Side-chain replacements in a minibinder against a STAS/SEC14 domain-containing protein

The binder covers a largely hydrophobic surface, formed by helices and their adjoining loops, on a STAS/SEC14 domain-containing protein from Bacillaceae. All structures and outcomes here come from computation, and none has been tested experimentally.

Target: MMLEILNSRDPSTVVVSFAGKATKEDAERLDKHVQVQFKEDEKFNVLAFINDIDGTNFSGIINGFKVDIKRWNQFNKFAVITEMELAGNLASLANYLPGIRVKYFKPFEEEDAWSWILAEGEPE

Starting binder, 83 residues: NDDDDDDVDDDDIREFKRIAPSLRNLSSSDVKRMIKSGELAANFKLVFRILRRFYNSDDEDKLKLAEEANDVLFSMMFAFLLQ

Each variant is built on the best design so far, called the parent sequence. Replacements are always in the binder, and three-letter names denote target residues unless marked as the binder's.

The first variant changes phenylalanine 80 to histidine and leucine 81 to phenylalanine in helix 4. Both old residues contact Asn89 and Leu93, with the phenylalanine also reaching Tyr96. Predicted affinity goes down. No reliable pose emerges, perhaps because this hydrophobic patch accommodates added polarity or bulk poorly.

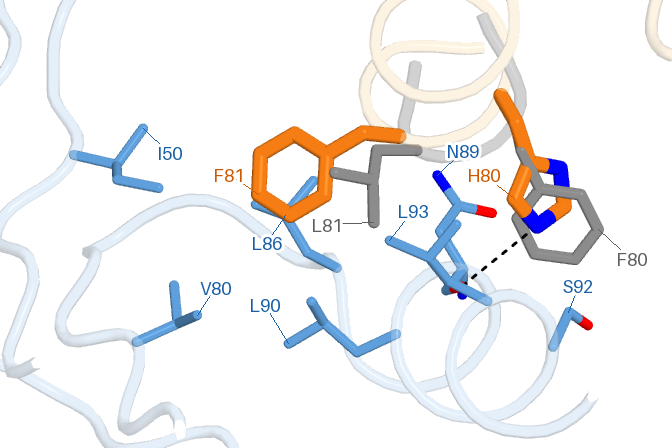
Phenylalanine 80 to histidine and leucine 81 to phenylalanine near target Asn89 and Leu93, with old side chains gray, new ones orange and target residues blue. These views use one predicted model apiece and draw its polar contacts as dashes; a bond that most other predictions lack is treated as absent in the text.

Next come isoleucine 35 to leucine, in helix 2 at the edge of Tyr96, and phenylalanine 74 to tyrosine, in helix 4 against Phe65 and Trp72. Relative to the parent sequence, the pair seems to disfavor complex formation. The tyrosine adds contacts, including a hydrogen bond to the Phe65 backbone, while binder Asp71 loses its packing on Lys66. Extra contacts need not mean a better fit.

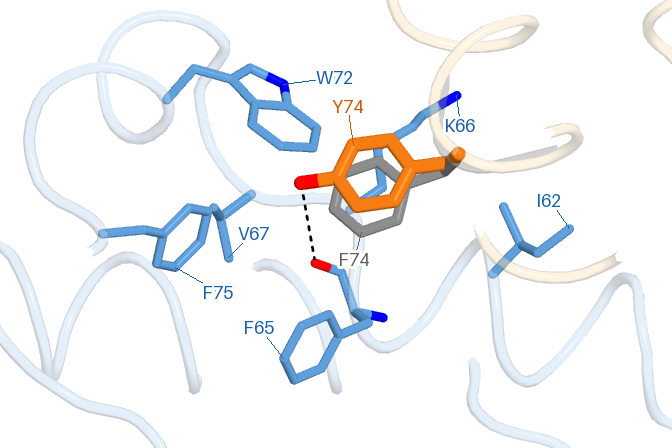
Phenylalanine 74 to tyrosine beside target Phe65, Lys66 and Trp72.

Phenylalanine 44 to tryptophan alters a helix 3 contact with Leu93 and Tyr96, and glutamate 67 to aspartate shortens a helix 4 residue grazing Ile69. Predicted affinity is diminished. The binder has no dependable placement, possibly because the larger ring crowds the interface.

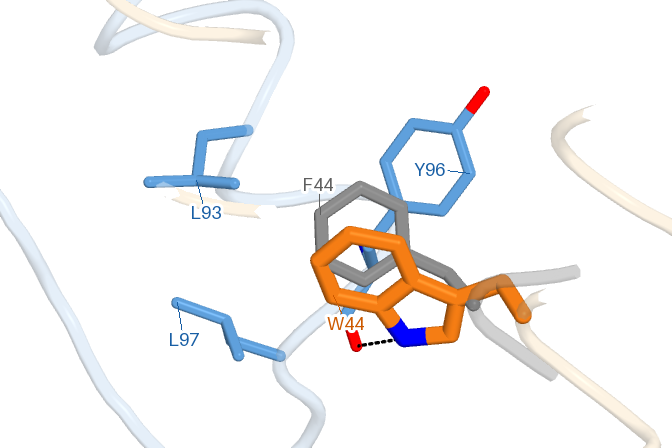
Phenylalanine 44 to tryptophan near target Leu93, Tyr96 and Leu97.

Isoleucine 35 to glutamate and phenylalanine 74 to glutamine revisit the positions beside Tyr96 and against Phe65 and Trp72. Modelled with the target, this variant appears to bind more strongly, and it becomes the parent sequence. The glutamate hydrogen-bonds to Tyr96 and the glutamine to the Val67 backbone. A flexible amide plausibly suits the loop's backbone groups, though either replacement could be responsible.

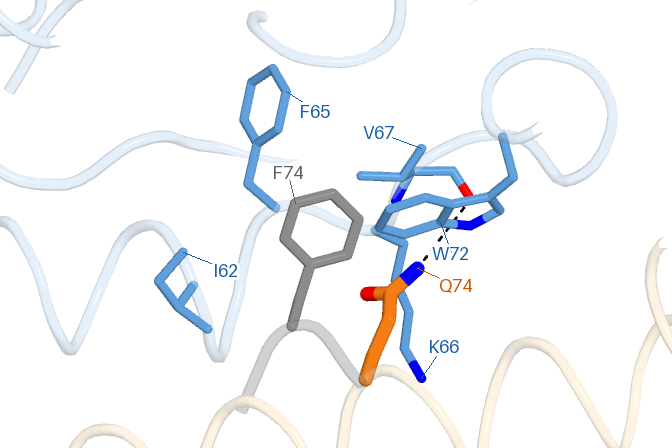
Phenylalanine 74 to glutamine beside target Lys66, Val67 and Trp72.

Alanine 41 to isoleucine and phenylalanine 48 to leucine in helix 3 accompany leucine 73 to methionine and leucine 82 to glutamine in helix 4. The old residues touch, respectively, Tyr96, the Trp72/Leu97/Pro98 cluster, Trp72 and, faintly, Ser59. Computed binding deteriorates sharply. The pose shifts, taking position 48 to Leu93 and Tyr96, which suggests that a smaller side chain no longer anchors it at Trp72.

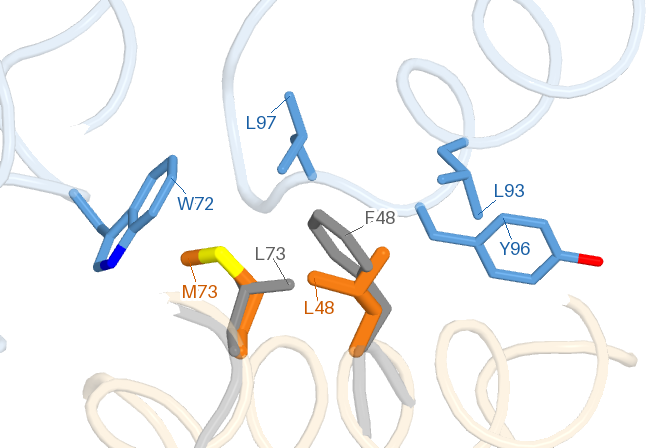
Phenylalanine 48 to leucine and leucine 73 to methionine near target Trp72 and Leu97, with the old binder overlaid on the new pose.

The next variant combines leucine 40 to phenylalanine, phenylalanine 44 to histidine, phenylalanine 80 to tyrosine and leucine 81 to asparagine. The first three old residues lie against Tyr96, and the fourth against Phe58, Ile62, Asn89 and Leu93. Predicted affinity falls steeply. The pose is unresolved, probably reflecting polar groups introduced into hydrophobic packing.

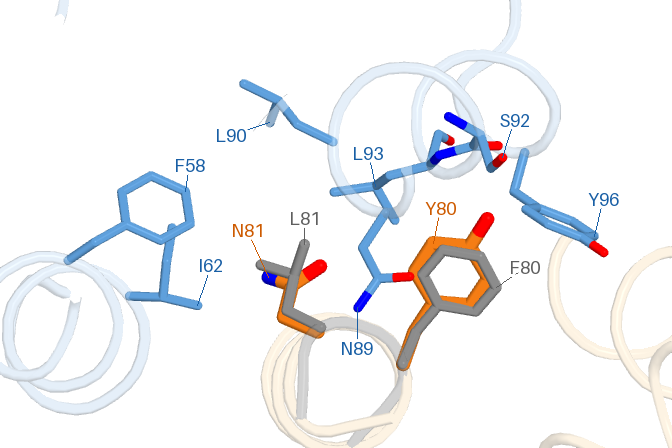
Phenylalanine 80 to tyrosine and leucine 81 to asparagine near target Phe58, Leu93 and Tyr96, overlaid on the parent's pose.

Arginine 52 to tyrosine replaces a helix 3 residue hydrogen-bonded to Asn73 and the Trp72 and Pro98 backbones. Asparagine 70 to tryptophan replaces one in helix 4 bonded to Trp72 and the Val67 backbone. Together they seem to disfavor the complex. The tyrosine keeps the Asn73 bond, but the binder shifts and the tryptophan lands near Phe65. The lost backbone bonds may have held the helices in register.

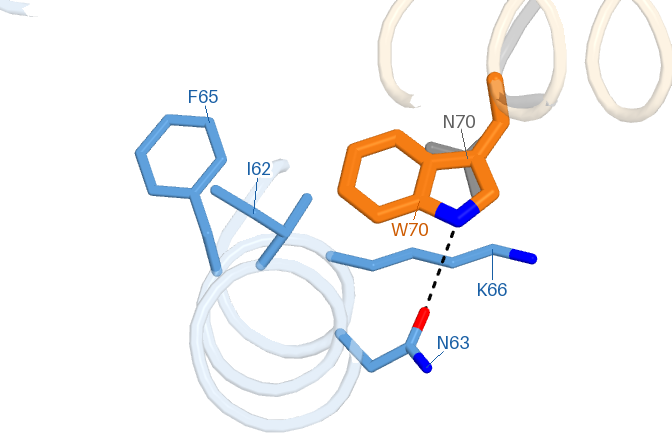
Asparagine 70 to tryptophan near target Asn63, Phe65 and Lys66, with the old binder overlaid on the new pose.

Leucine 51 to tryptophan enlarges a helix 3 contact with Ile69 and Trp72, while aspartate 71 to tryptophan removes a salt bridge to Lys66. Predicted affinity is greatly diminished. Both rings find contacts, but binder Arg52 loses its hydrogen bonds, perhaps displaced by the neighboring bulk.

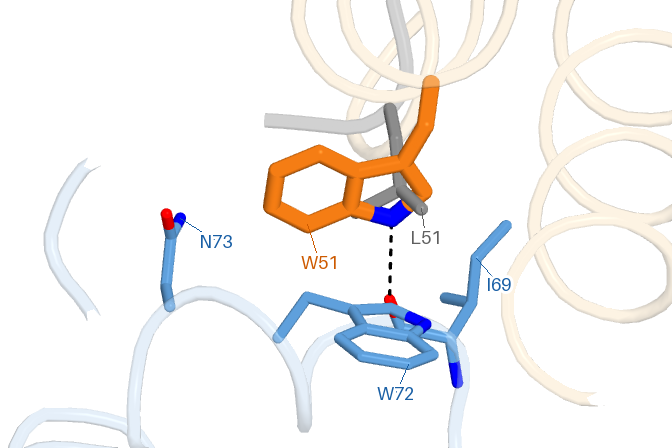
Leucine 51 to tryptophan beside target Ile69, Trp72 and Asn73.

Aspartate 71 to tryptophan is now paired with glutamine 74 to aspartate. Both old residues contact Lys66, and the glutamine bonds to the Val67 backbone. The modelled variant looks like a weaker binder. The tryptophan finds no steady partner and the aspartate only brushes the target, probably being too short to stand in for glutamine.

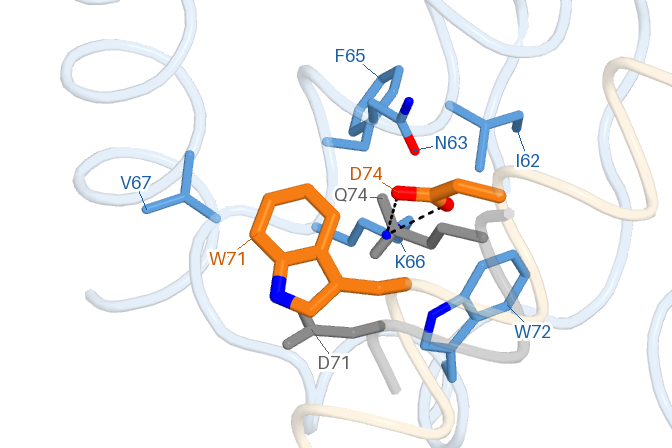
Aspartate 71 to tryptophan and glutamine 74 to aspartate near target Lys66 and Val67.

Alanine 41 to valine, against Tyr96, comes with leucine 81 to tyrosine, in the Phe58/Leu93 patch. Computed binding worsens markedly. The valine still meets Tyr96, but binder Leu40 and Phe44 lose it, and the tyrosine retains only Phe58. Either larger side chain may be pushing its neighbors out of place.

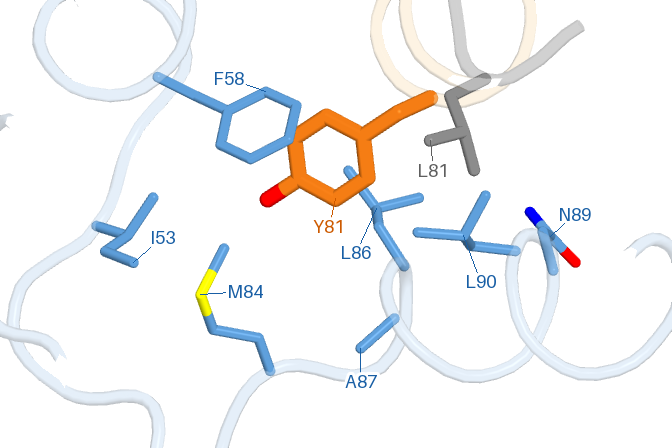
Leucine 81 to tyrosine near target Phe58, Asn89 and Leu90.

The following replacements are asparagine 43 to serine, phenylalanine 48 to tryptophan, tyrosine 55 to proline and leucine 82 to threonine. Position 43 has no steady contact, 48 sits in the Trp72 cluster, loop residue 55 touches Ile69, Lys70 and Asn73, and 82 grazes Ser59. Predicted affinity goes up, and all four are carried forward. The proline keeps Ile69, the threonine settles against Ser59, and the tryptophan reaches Ile100 and bonds to the Pro98 backbone. A large ring with a hydrogen-bond donor may suit this site, although its contribution is not isolated.

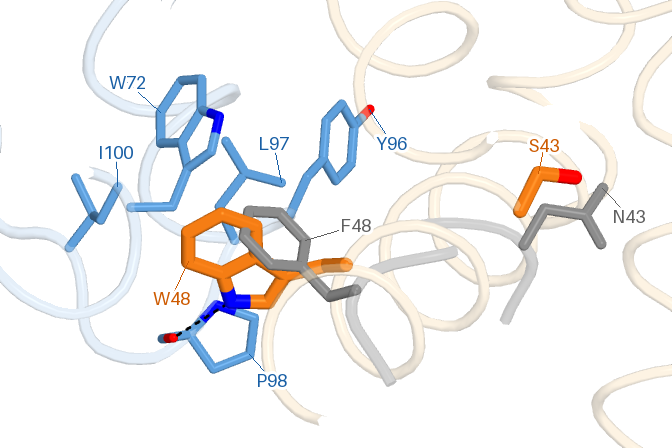
Phenylalanine 48 to tryptophan and asparagine 43 to serine, with target Trp72, Pro98 and Ile100.

Phenylalanine 44 to tyrosine, leucine 73 to asparagine, phenylalanine 80 to histidine and leucine 81 to histidine alter residues covering Trp72, Leu93, Tyr96 and Leu97. The set seems to disfavor complex formation strongly. No credible pose remains, consistent with making the hydrophobic core of the interface too polar.

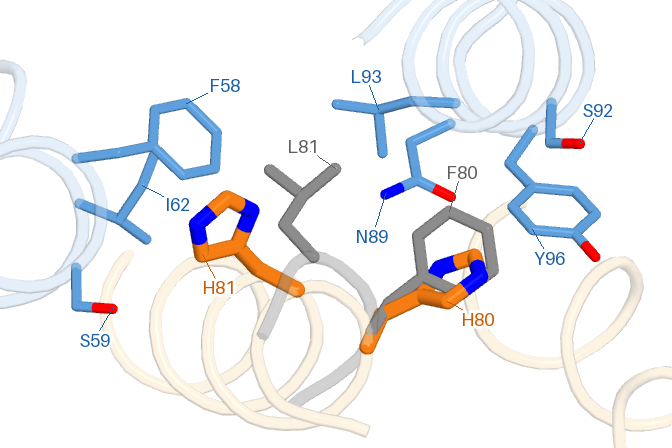
Phenylalanine 80 to histidine and leucine 81 to histidine near target Phe58 and Leu93, overlaid on the parent's pose.

Alanine 41 to glycine and phenylalanine 80 to isoleucine trim two residues resting on Tyr96. Predicted affinity is improved, making this the parent sequence. The isoleucine keeps Ser92, Leu93 and Tyr96, and its backbone bonds to Asn89. Binder Glu35 now bonds to Ser92, and binder Trp48 trades the Pro98 backbone for that of Tyr96. Less bulk may let the helices seat better.

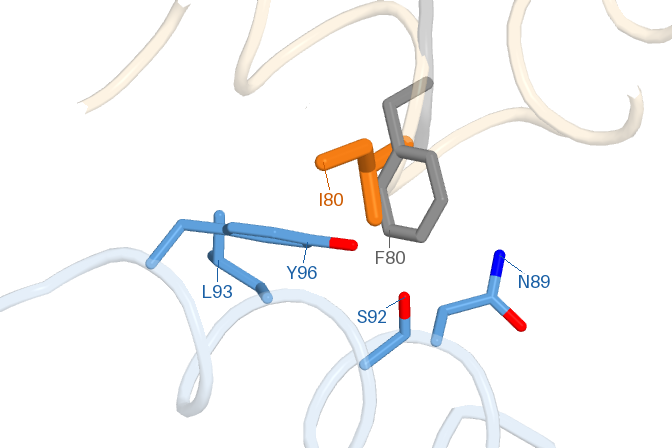
Phenylalanine 80 to isoleucine beside target Asn89, Ser92, Leu93 and Tyr96.

Asparagine 56 to tyrosine changes a loop residue without steady contacts, and glutamate 67 to asparagine changes one skimming Ile69. In the modelled complex, binding appears weaker. The tyrosine gains Lys70, while binder Gln74 and Ile80 lose hydrogen bonds. The local contacts do not explain these distant losses.

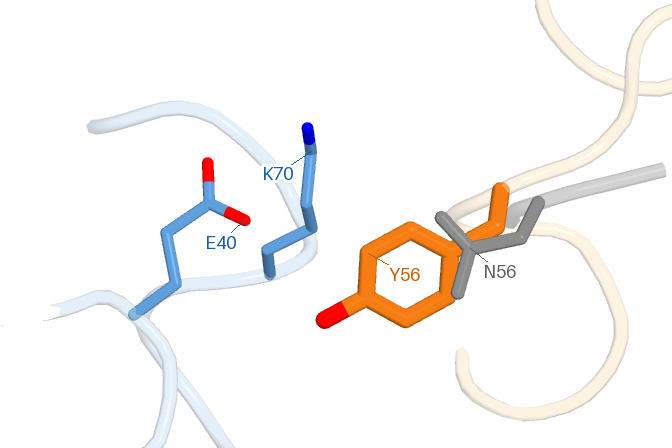
Asparagine 56 to tyrosine near target Glu40 and Lys70.

Aspartate 10 to alanine, away from the interface in helix 1, accompanies leucine 51 to isoleucine, against Ile69 and Trp72. Computed binding holds about steady, and the parent sequence is kept. The isoleucine retains only Ile69, so a similarly sized hydrophobic residue seems tolerated.

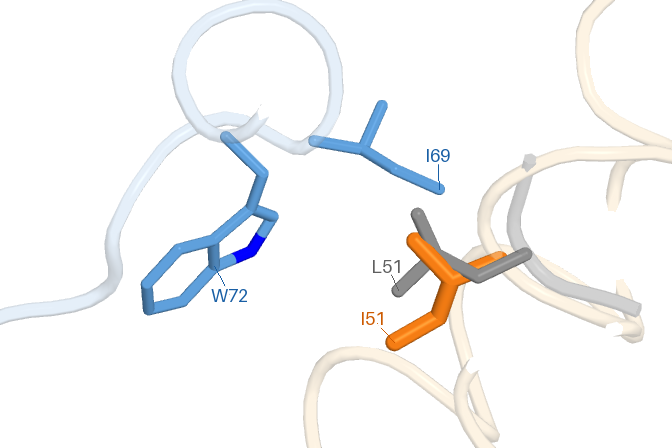
Leucine 51 to isoleucine beside target Ile69 and Trp72.

Glycine 41 to alanine, tryptophan 48 to methionine, glutamine 74 to tyrosine and phenylalanine 78 to isoleucine are combined. The old residues meet, respectively, the edge of Tyr96, the Trp72 cluster, the Val67 loop and Ser59/Ile62/Asn63. Predicted affinity drops substantially. The tyrosine bonds to the loop backbone and the isoleucine keeps its partners, but the methionine loses Trp72 and the Tyr96 bond. This again hints that position 48 needs a ring.

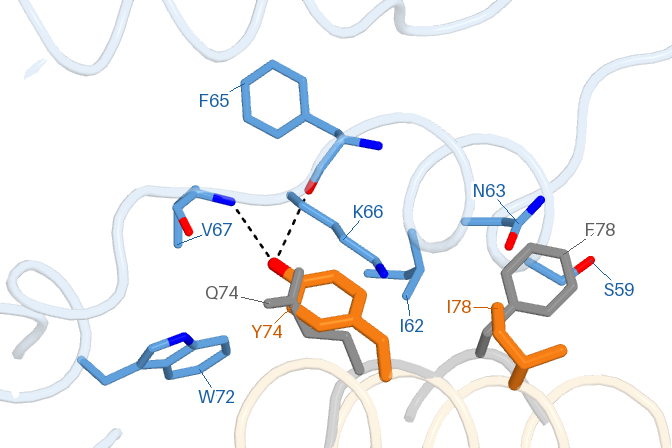
Glutamine 74 to tyrosine and phenylalanine 78 to isoleucine near target Ile62, Phe65 and Val67.

Leucine 51 to aspartate, arginine 52 to tyrosine, glutamate 67 to arginine and leucine 81 to histidine alter contacts with Ile69/Trp72, Asn73/Pro98, the edge of Ile69 and Phe58/Leu90/Leu93, respectively. They seem to hinder complex formation severely. The placement is uncertain, plausibly because charged or polar groups replace both leucines.

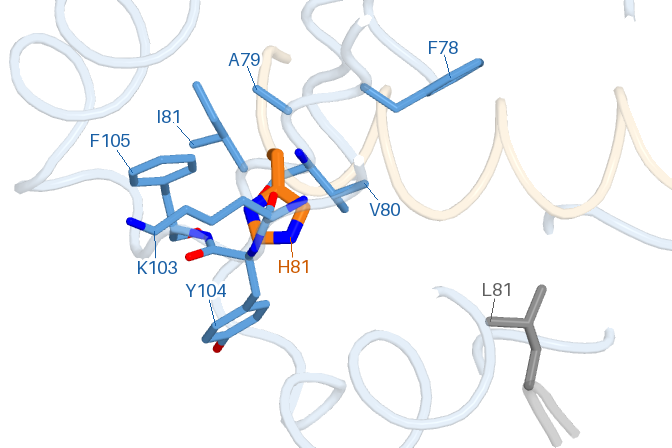
Leucine 81 to histidine, overlaid on the parent's pose, with target Phe78, Val80 and Tyr104.

Glutamate 35 to glutamine changes the hydrogen-bond partner of Ser92, and leucine 40 to glutamine changes a helix 3 contact with Tyr96. Predicted affinity is much reduced. Neither glutamine holds a steady contact, and binder Trp48 loses its Tyr96 bond, suggesting that these edge residues support the central packing.

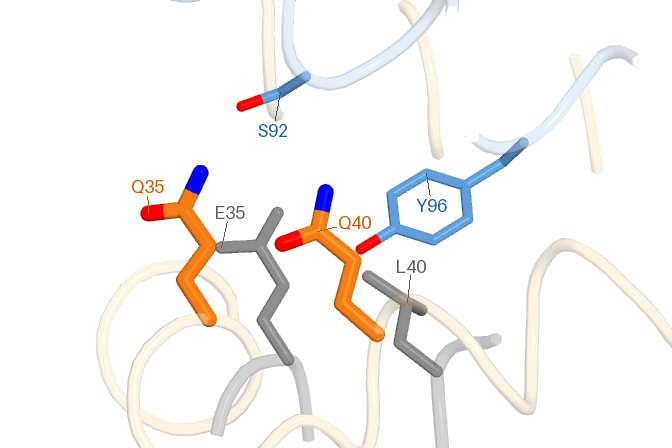
Glutamate 35 to glutamine and leucine 40 to glutamine near target Ser92 and Tyr96.

The best design has a confidently modelled interface and is predicted to bind far better than the start. It carries binder Glu35, Gly41, Ser43, Trp48, Pro55, Gln74, Ile80 and Thr82.

Final binder: NDDDDDDVDDDDIREFKRIAPSLRNLSSSDVKRMEKSGELGASFKLVWRILRRFPNSDDEDKLKLAEEANDVLQSMMFAILTQ

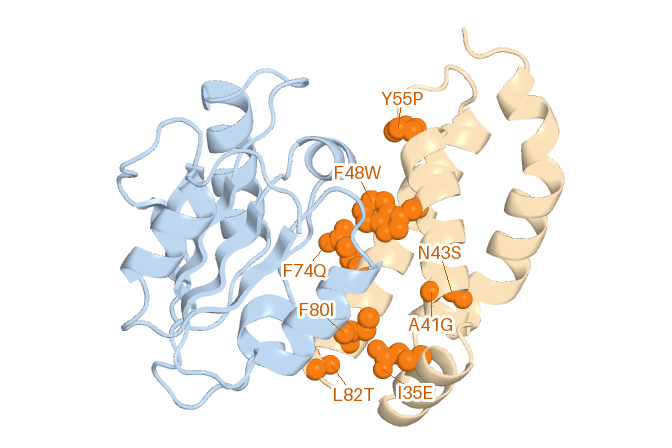
The final complex, with the target pale blue, the binder pale orange and side chains that differ from the start as orange spheres.

Because replacements came in groups, preferences at single positions are inferences. The predictions favor a hydrophobic core on helices 3 and 4. Binder Trp48, Leu51, Leu73 and Met77 surround target Trp72, with an aromatic ring preferred at 48 and isoleucine tolerated at 51. Binder Leu40, Phe44 and Ile80 cover target Tyr96, with little bulk at 41, while binder Leu81 meets target Phe58, Leu90 and Leu93, and binder Phe78 rests on target Ile62.

Around that core, the predictions favor polar side chains of suitable reach: binder Asn70 and Gln74 for the target Val67 backbone, binder Asp71 for target Lys66, binder Arg52 for target Asn73 and the Pro98 backbone, and binder Glu35 for target Ser92. They disfavor polar substitutes in the core, large rings at 51, 52, 70, 71 and 74, and every replacement tried at 44 or 81.